# Designing a nanobody against a YopX family protein

Target, a YopX family protein from Bacillales (possibly a single domain): MLTQYTGLKDKYGVEIYESDIALDPNKNIKGVICYDCHQARYKFVPLSLYHSNAGDGGWSGFELNVNRRLPEVIGNIYQNPDLLEEAR

Starting nanobody: QVQLQESGGGLVQAGGSLRLSCAASGSISGIEYIGWYRQAPGKLRELVAAINRGGTTLYADSVKGRFTISRDNAKNTVYLQMNSLKAEDTAVYYCNAELEEGGTEYYYWGQGTQVTVSS

Co-folded model of the target and the binder:
């Protein structure tokens, strides 16, 4: 599996990669780390927004940057597909 | 310190409309995002809609075309217009603000307002 490193680490020092699944502990929501080709930036895309991608490379979500509290990596979409379920 | 007060929830029949308000008190300089999250019984909290300082909006797939988030800058108030409501929209709706002051991010939550859609 080849995924792109974002250049950022979560608060536990875990490197954040494209396609990682992460948890925002303050909002208690899960999302996927996506690269938005239109704005040339990585985003935390909450699961409620993740399935709306029209396949054009654009993503709606929260921009990742070093000045914001970064989400905690909990898996990735290839090894942990069950984490993509918002369930019940 | 910012306090958020939600209002406008209630009971409505499917197909109906409600308008939620989130009034912020206190200093809100540095708001990055303010918006609405909802949690139904037995489900995880989910982002419904948010608006950033520059006016960019985010919407969950399930509400696109039915809900509209807007901001009244003079009143420090954010609105969620909810049209064509469905039973699946039943949840407690929470307002959340993300503020940046002095290089530190702060997060504030309202206490929530119940929206119940009967079918």
């Amino acid at each position: 599996m080849l995924t792109q490193y974002t250049g950022l680490k979560d608060k536990y020092g875990v490197e954040i990669y494209e396609s990682d699944i992460a948890l925002d502990p303050n909002k208690n929501i899960k999302g996927v780390i996506c690269y938005d080709c239109h704005q040339a930036r990585y985003k935390f895309v909450p699961l409620s927004l993740y399935h709306s991608n029209a396949g054009d490379g654009g993503w709606s979500g929260f921009e990742l940057n070093v000045n914001r509290r970064l989400p905690e990596v909990i898996g990735n979409i290839y090894q942990n597909p069950d984490l993509l379920e918002e369930a019940r | 310190q910012v306090q958020l007060q939600e209002s406008g929830g209630g009971l409505v029949q499917a197909g109906g409309s409600l308008r939620l308000s989130c009034a912020a008190s206190g200093s809100i300089s540095g708001i990055e995002y303010i918006g609405w999250y909802r949690q139904a019984p037995g489900k995880l909290r989910e982002l419904v809609a948010a608006i950033n300082r520059g006016g960019t909006t985010l919407y969950a797939d399930s509400v696109k075309g039915r809900f509209t988030i807007s901001r009244d800058n003079a009143k420090n108030t954010v609105y969620l217009q909810m049209n064509s409501l469905k039973a699946e929209d039943t949840a407690v709706y929470y307002c959340n603000a993300e503020l940046e002051e002095g290089g530190t991010e702060y997060y504030y939550w309202g206490q929530g307002t119940q929206v119940t859609v009967s079918s």

The target site includes N26, K27 and I29, the helical S48 and L49, and loops around F62 and R68. The nanobody meets it with framework and CDR residues. Numbering is sequential along each chain, not by an antibody scheme.

Every structure and outcome here is computed, and none is measured. Each variant edits the parent, the best nanobody so far.

## The F62 patch and the CDR3 loop

What is the predicted effect of L58M/E98D on binding?

Result: Improvement. In CDR2, M58 keeps leucine's contacts with target L49, G61 and F62, though not S60. In CDR3, the shorter D98 keeps a salt bridge to target K27 but loses the one to R68. These contacts do not explain the gain, and neither edit is isolated. Both carry forward.

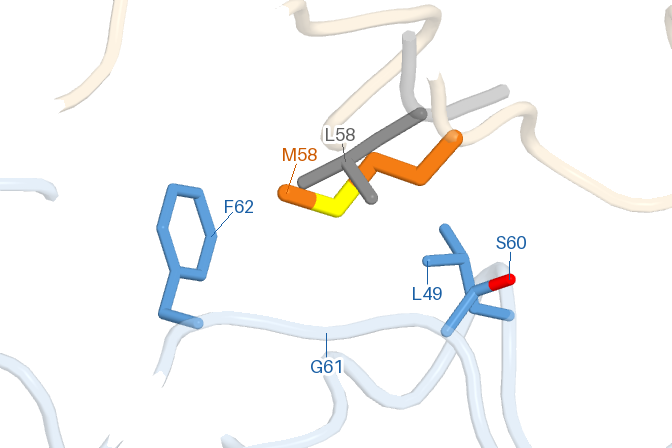
L58M beside target L49, S60, G61 and F62, with the old side chain gray, the new one orange and target residues blue. Each close-up shows one of several predicted models, with close polar atoms joined by dashes; the discussion ignores those that don't recur across predictions.

Does M58E leave predicted binding unchanged?

Result: No, it drops sharply. The variant has no reliable modelled placement. Methionine lies against target L49 and F62, a greasy surface where burying a charge is probably costly.

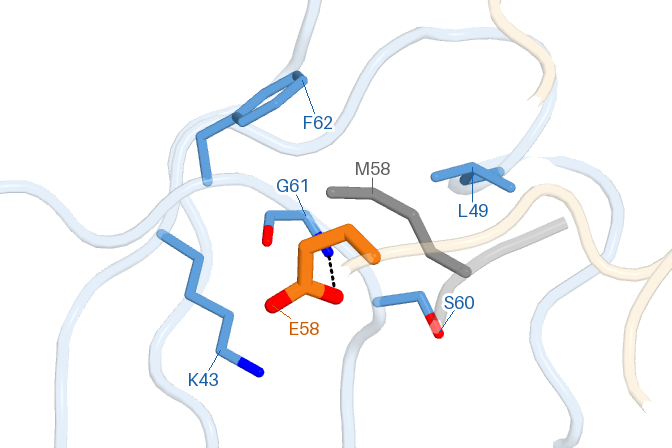
M58E with target K43, L49, S60, G61 and F62.

Is E100N/E105S predicted to bind more tightly than the parent?

Result: Yes, more tightly. In CDR3, E100 only grazes target N67, whereas N100 rests against it and hydrogen bonds to its backbone. S105 gives up glutamate's packing on target R68 but keeps a bond to the R69 backbone. Small polar groups may fit this loop better, though the credit cannot be divided. This becomes the parent.

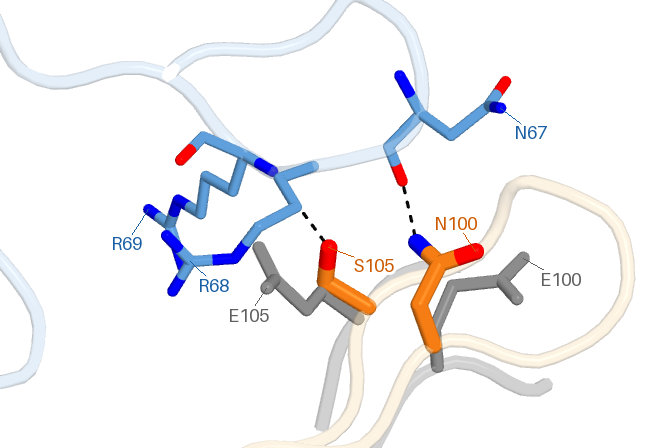
E100N and E105S with target N67, R68 and R69.

Where does Y33V rank against the parent in predicted binding?

Result: Below it. In CDR1, Y33 lies against target F62 and hydrogen bonds to the E63 backbone. Valine hardly reaches F62 and has no hydroxyl, which likely explains the loss.

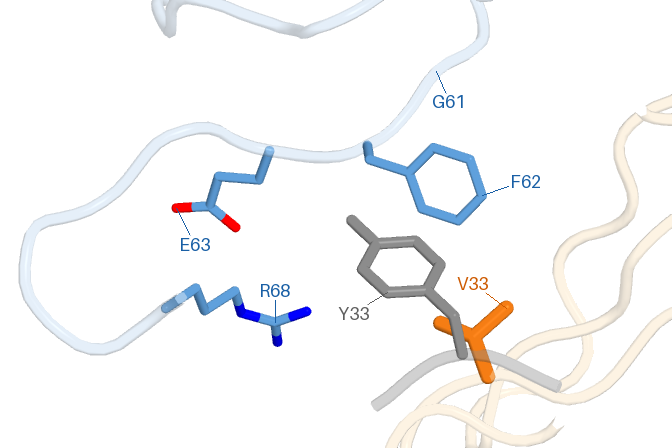
Y33V with target G61, F62, E63 and R68.

## CDR3 and the edge of CDR2

What change in binding is predicted for Y33Q/Y107D?

Result: None. Q33 still touches target F62 but loses the E63 bond. In CDR3, D107 trades tyrosine's packing on target N26 and R69 for salt bridges to K27 and R69. A loss and a gain may be cancelling. The parent stays.

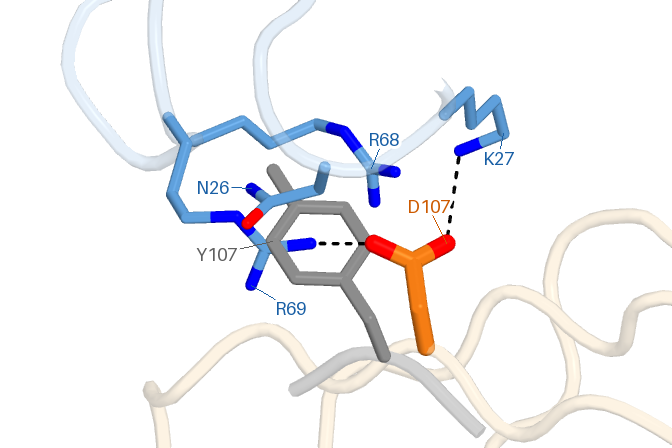
Y107D with target N26, K27, R68 and R69.

Does N100V/Y107R leave predicted binding unchanged?

Result: No, it falls steeply. No dependable pose emerges. Valine's side chain cannot hydrogen bond to target N67, and arginine would bring positive charge near target K27 and R69. Either could be responsible.

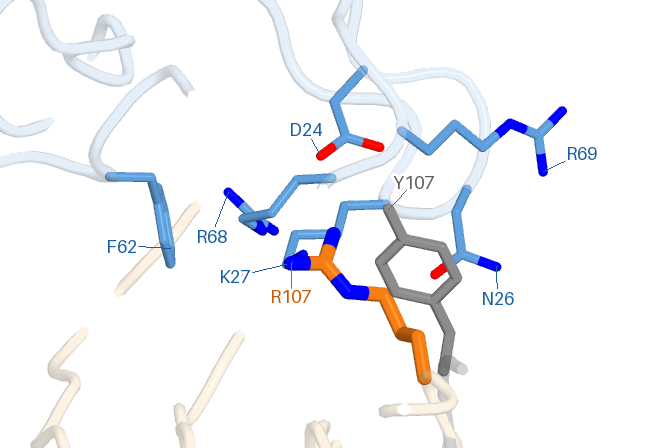
Y107R, laid onto the parent's pose, with target N26, K27, R68 and R69.

Is Y59L/N100Y expected to bind more tightly than the parent?

Result: No, about as tightly. CDR2 position 59 only brushes target L49 with either residue. Y100 keeps the bond to the target N67 backbone and adds contact with R68, without evident benefit. Neither edit is kept.

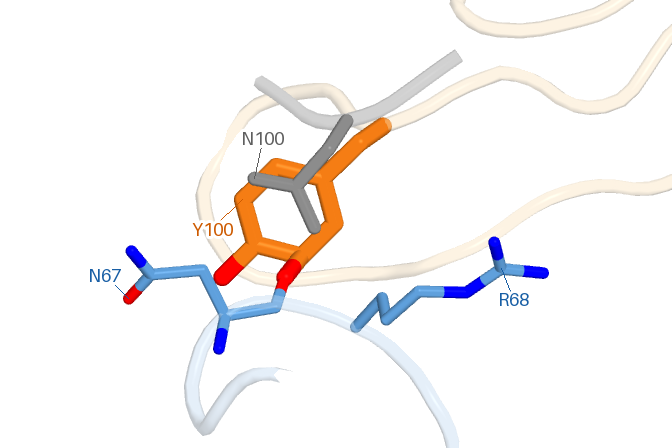
N100Y with target N67 and R68.

How does Y59D rank against the parent in predicted binding?

Result: Level with it. Aspartate, like tyrosine, makes little contact with target L49, so even a charge seems tolerated here. The parent stays.

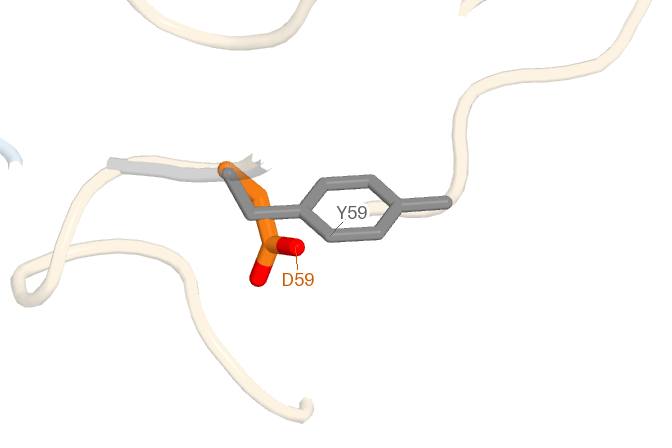
Y59D, with no target residue close enough to draw.

What, in brief, does Y33W/M58E do to predicted binding?

Result: A large decline. The variant finds no convincing pose. M58E again puts an acid at the patch formed by target L49 and F62. It does similar damage alone in the earlier parent, so tryptophan at 33 cannot be judged.

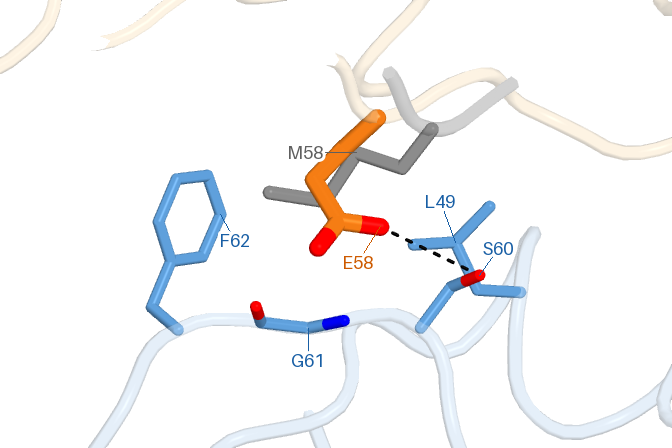
M58E with target L49, S60, G61 and F62.

## CDR1 beside target R68

Does E32Y/Y59N leave predicted binding unchanged?

Result: No, it goes down. E32 forms a salt bridge with target R68, while Y32 merely leans on it. N59 stays at the fringe of target L49. Since position 59 tolerates other edits, the lost charge pair is the likelier cause.

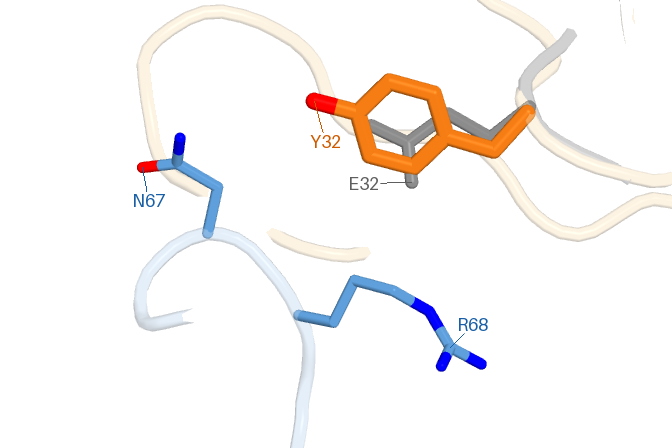
E32Y with target N67 and R68.

Is E32I/N100K predicted to bind more tightly than the parent?

Result: No, less tightly. I32 exchanges the salt bridge with target R68 for contact with V66, and K100 bonds to the backbone of target V66 instead of N67. The binder's D98, which pairs with R68 in this parent, also loses that link. Removing an acid and adding a base probably both suit this positive surface poorly.

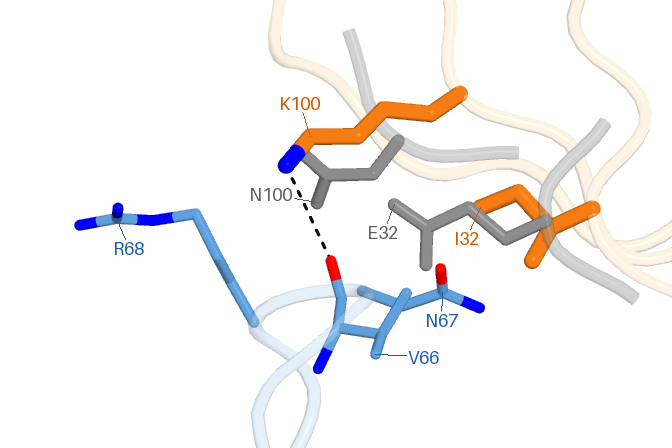
E32I and N100K with target V66, N67 and R68.

## Around target K27, R68 and R69

Where does M58I/Y107R rank against the parent in predicted binding?

Result: Far below it. The complex cannot be modelled with confidence. Branched isoleucine may fit the target's F62 patch poorly, but suspicion falls on R107, which would face target K27 and R69. Both variants carrying it fare badly, though neither isolates it.

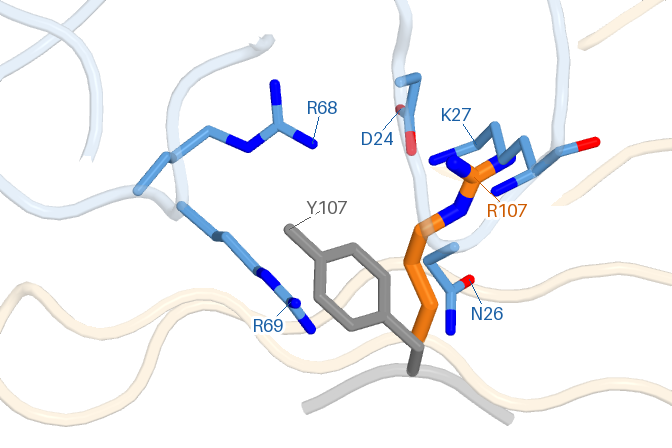
Y107R, laid onto the parent's pose, with target D24, N26, K27, R68 and R69.

What change in binding is predicted for Y107T?

Result: None. Threonine keeps the contact with target N26 and gives up R69, suggesting that the aromatic ring contributes little. The parent stays.

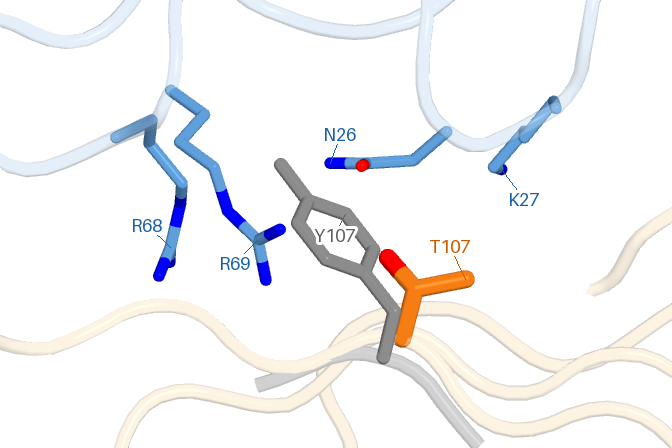
Y107T with target N26, K27, R68 and R69.

Does S105R leave predicted binding unchanged?

Result: No, it drops sharply. Serine's bond to the target R69 backbone disappears, and arginine sits close to target K27 and R68, where repulsion is likely. The binder's Y33 also loses its bond to target E63.

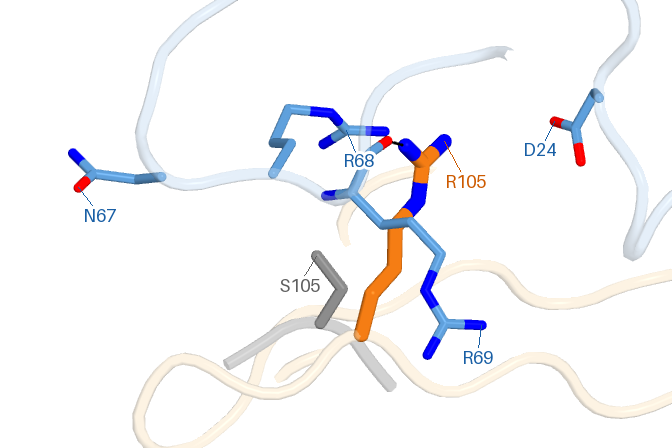
S105R with target D24, N67, R68 and R69.

Is Y107D expected to bind more tightly than the parent?

Result: Yes, more tightly. Tyrosine only rests on target N26 and R69, whereas aspartate hydrogen bonds to N26 and forms salt bridges with K27 and R69. Complementary charge is the likely reason, and the gain suggests that Y33Q masks this benefit in the earlier pairing. This becomes the parent.

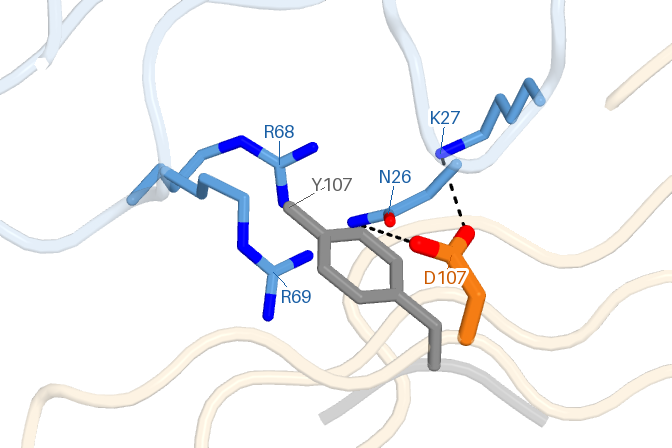
Y107D with target N26, K27, R68 and R69.

## The F62 and K27 sides of the interface

How does Y33L/D98S rank against the parent in predicted binding?

Result: Far below it. L33 retains target F62 but loses tyrosine's contact with R68 and its bond to E63. S98 offers a hydrogen bond to target K27 in place of salt bridges to K27 and R68. Both losses may contribute.

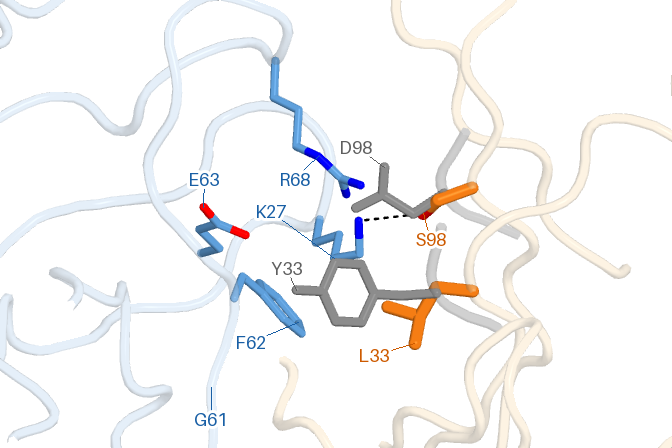
Y33L and D98S with target K27, G61, F62, E63 and R68.

What is the predicted effect of Y33K on binding?

Result: Decline. Lysine still touches target F62, but the R68 contact and E63 bond vanish, and the binder's M58 loses contact with F62. Touching F62 alone seems insufficient at position 33.

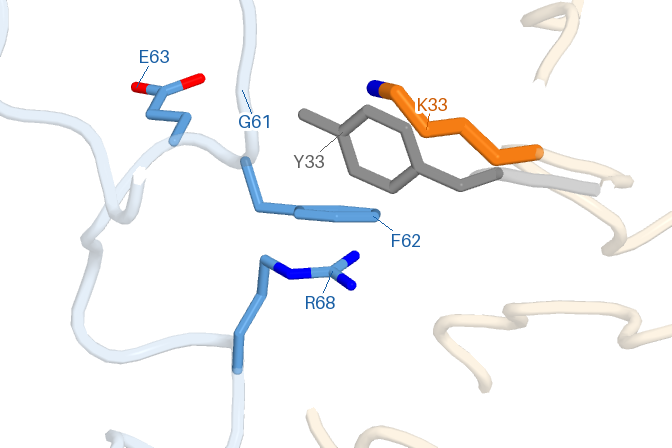
Y33K with target G61, F62, E63 and R68.

Does Y59W/S105Q leave predicted binding unchanged?

Result: Yes, essentially unchanged. Even tryptophan at 59 scarcely meets target L49. Q105 replaces serine's bonds to the target R69 backbone with one to R68 and lies against both arginines, apparently an even trade. Neither edit is kept.

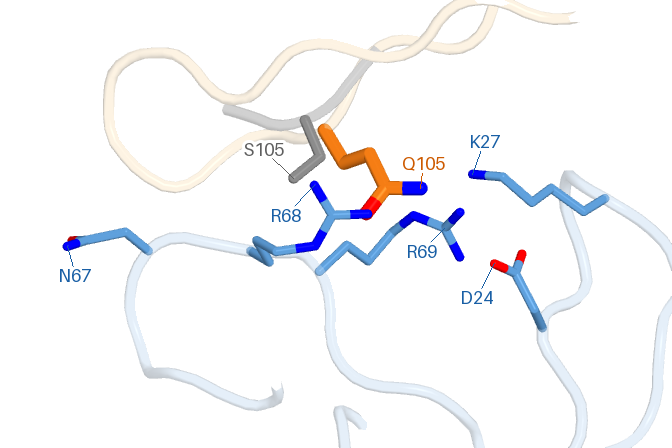
S105Q with target D24, K27, N67, R68 and R69.

Is N96L/D98N predicted to bind more tightly than the parent?

Result: No, far less tightly. The nanobody adopts a different pose. CDR3 position 96 goes from skimming target K27 to skimming Q39, and N98 has no lasting target contact. Losing aspartate's salt bridges to K27 and R68 plausibly unseats the binder, although N96L may share the blame.

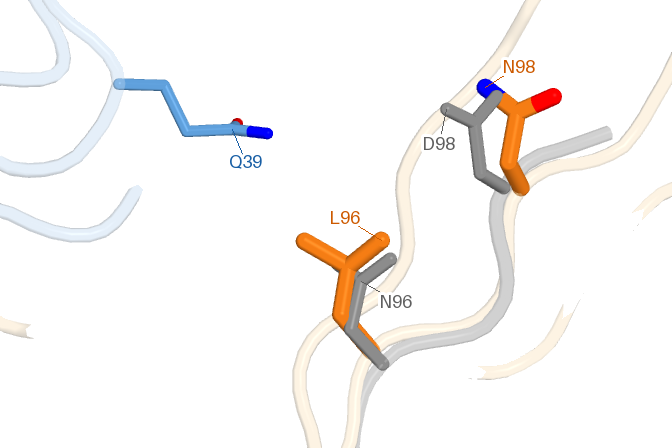
N96L and D98N, with the parent laid onto the new pose and target Q39 drawn.

## What the target asks of a binder

The best design carries L58M/E98D/E100N/E105S/Y107D. It is predicted to bind far better than the start, with moderate confidence in the modelled interface.

Final nanobody: QVQLQESGGGLVQAGGSLRLSCAASGSISGIEYIGWYRQAPGKLRELVAAINRGGTTMYADSVKGRFTISRDNAKNTVYLQMNSLKAEDTAVYYCNADLNEGGTSYDYWGQGTQVTVSS

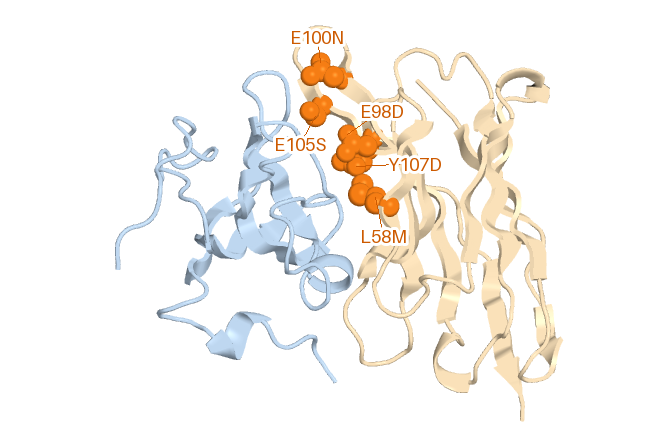
The final complex, with the target pale blue, the binder pale orange and side chains that differ from the start as orange spheres.

The predictions favor acids facing the target's K27, R68 and R69: aspartate at binder positions 107 and 98, and probably glutamate at 32. Neutral polar residues suit 100 and 105, where they can hydrogen bond to the target's N67 to R69 loop.

At target F62, the predictions favor a flexible hydrophobic residue such as methionine at binder position 58, and tyrosine at 33, whose ring packs while its hydroxyl can reach the E63 backbone. The binder's framework L47 and D61, never edited, hold the target stretch around S48. Position 59 appears permissive.

The predictions argue against an acid at 58, valine or lysine at 33, and removing the charge at 32 or 98. They also disfavor positive residues on the contact face of CDR3, most clearly at 105 and probably at 107 and 100.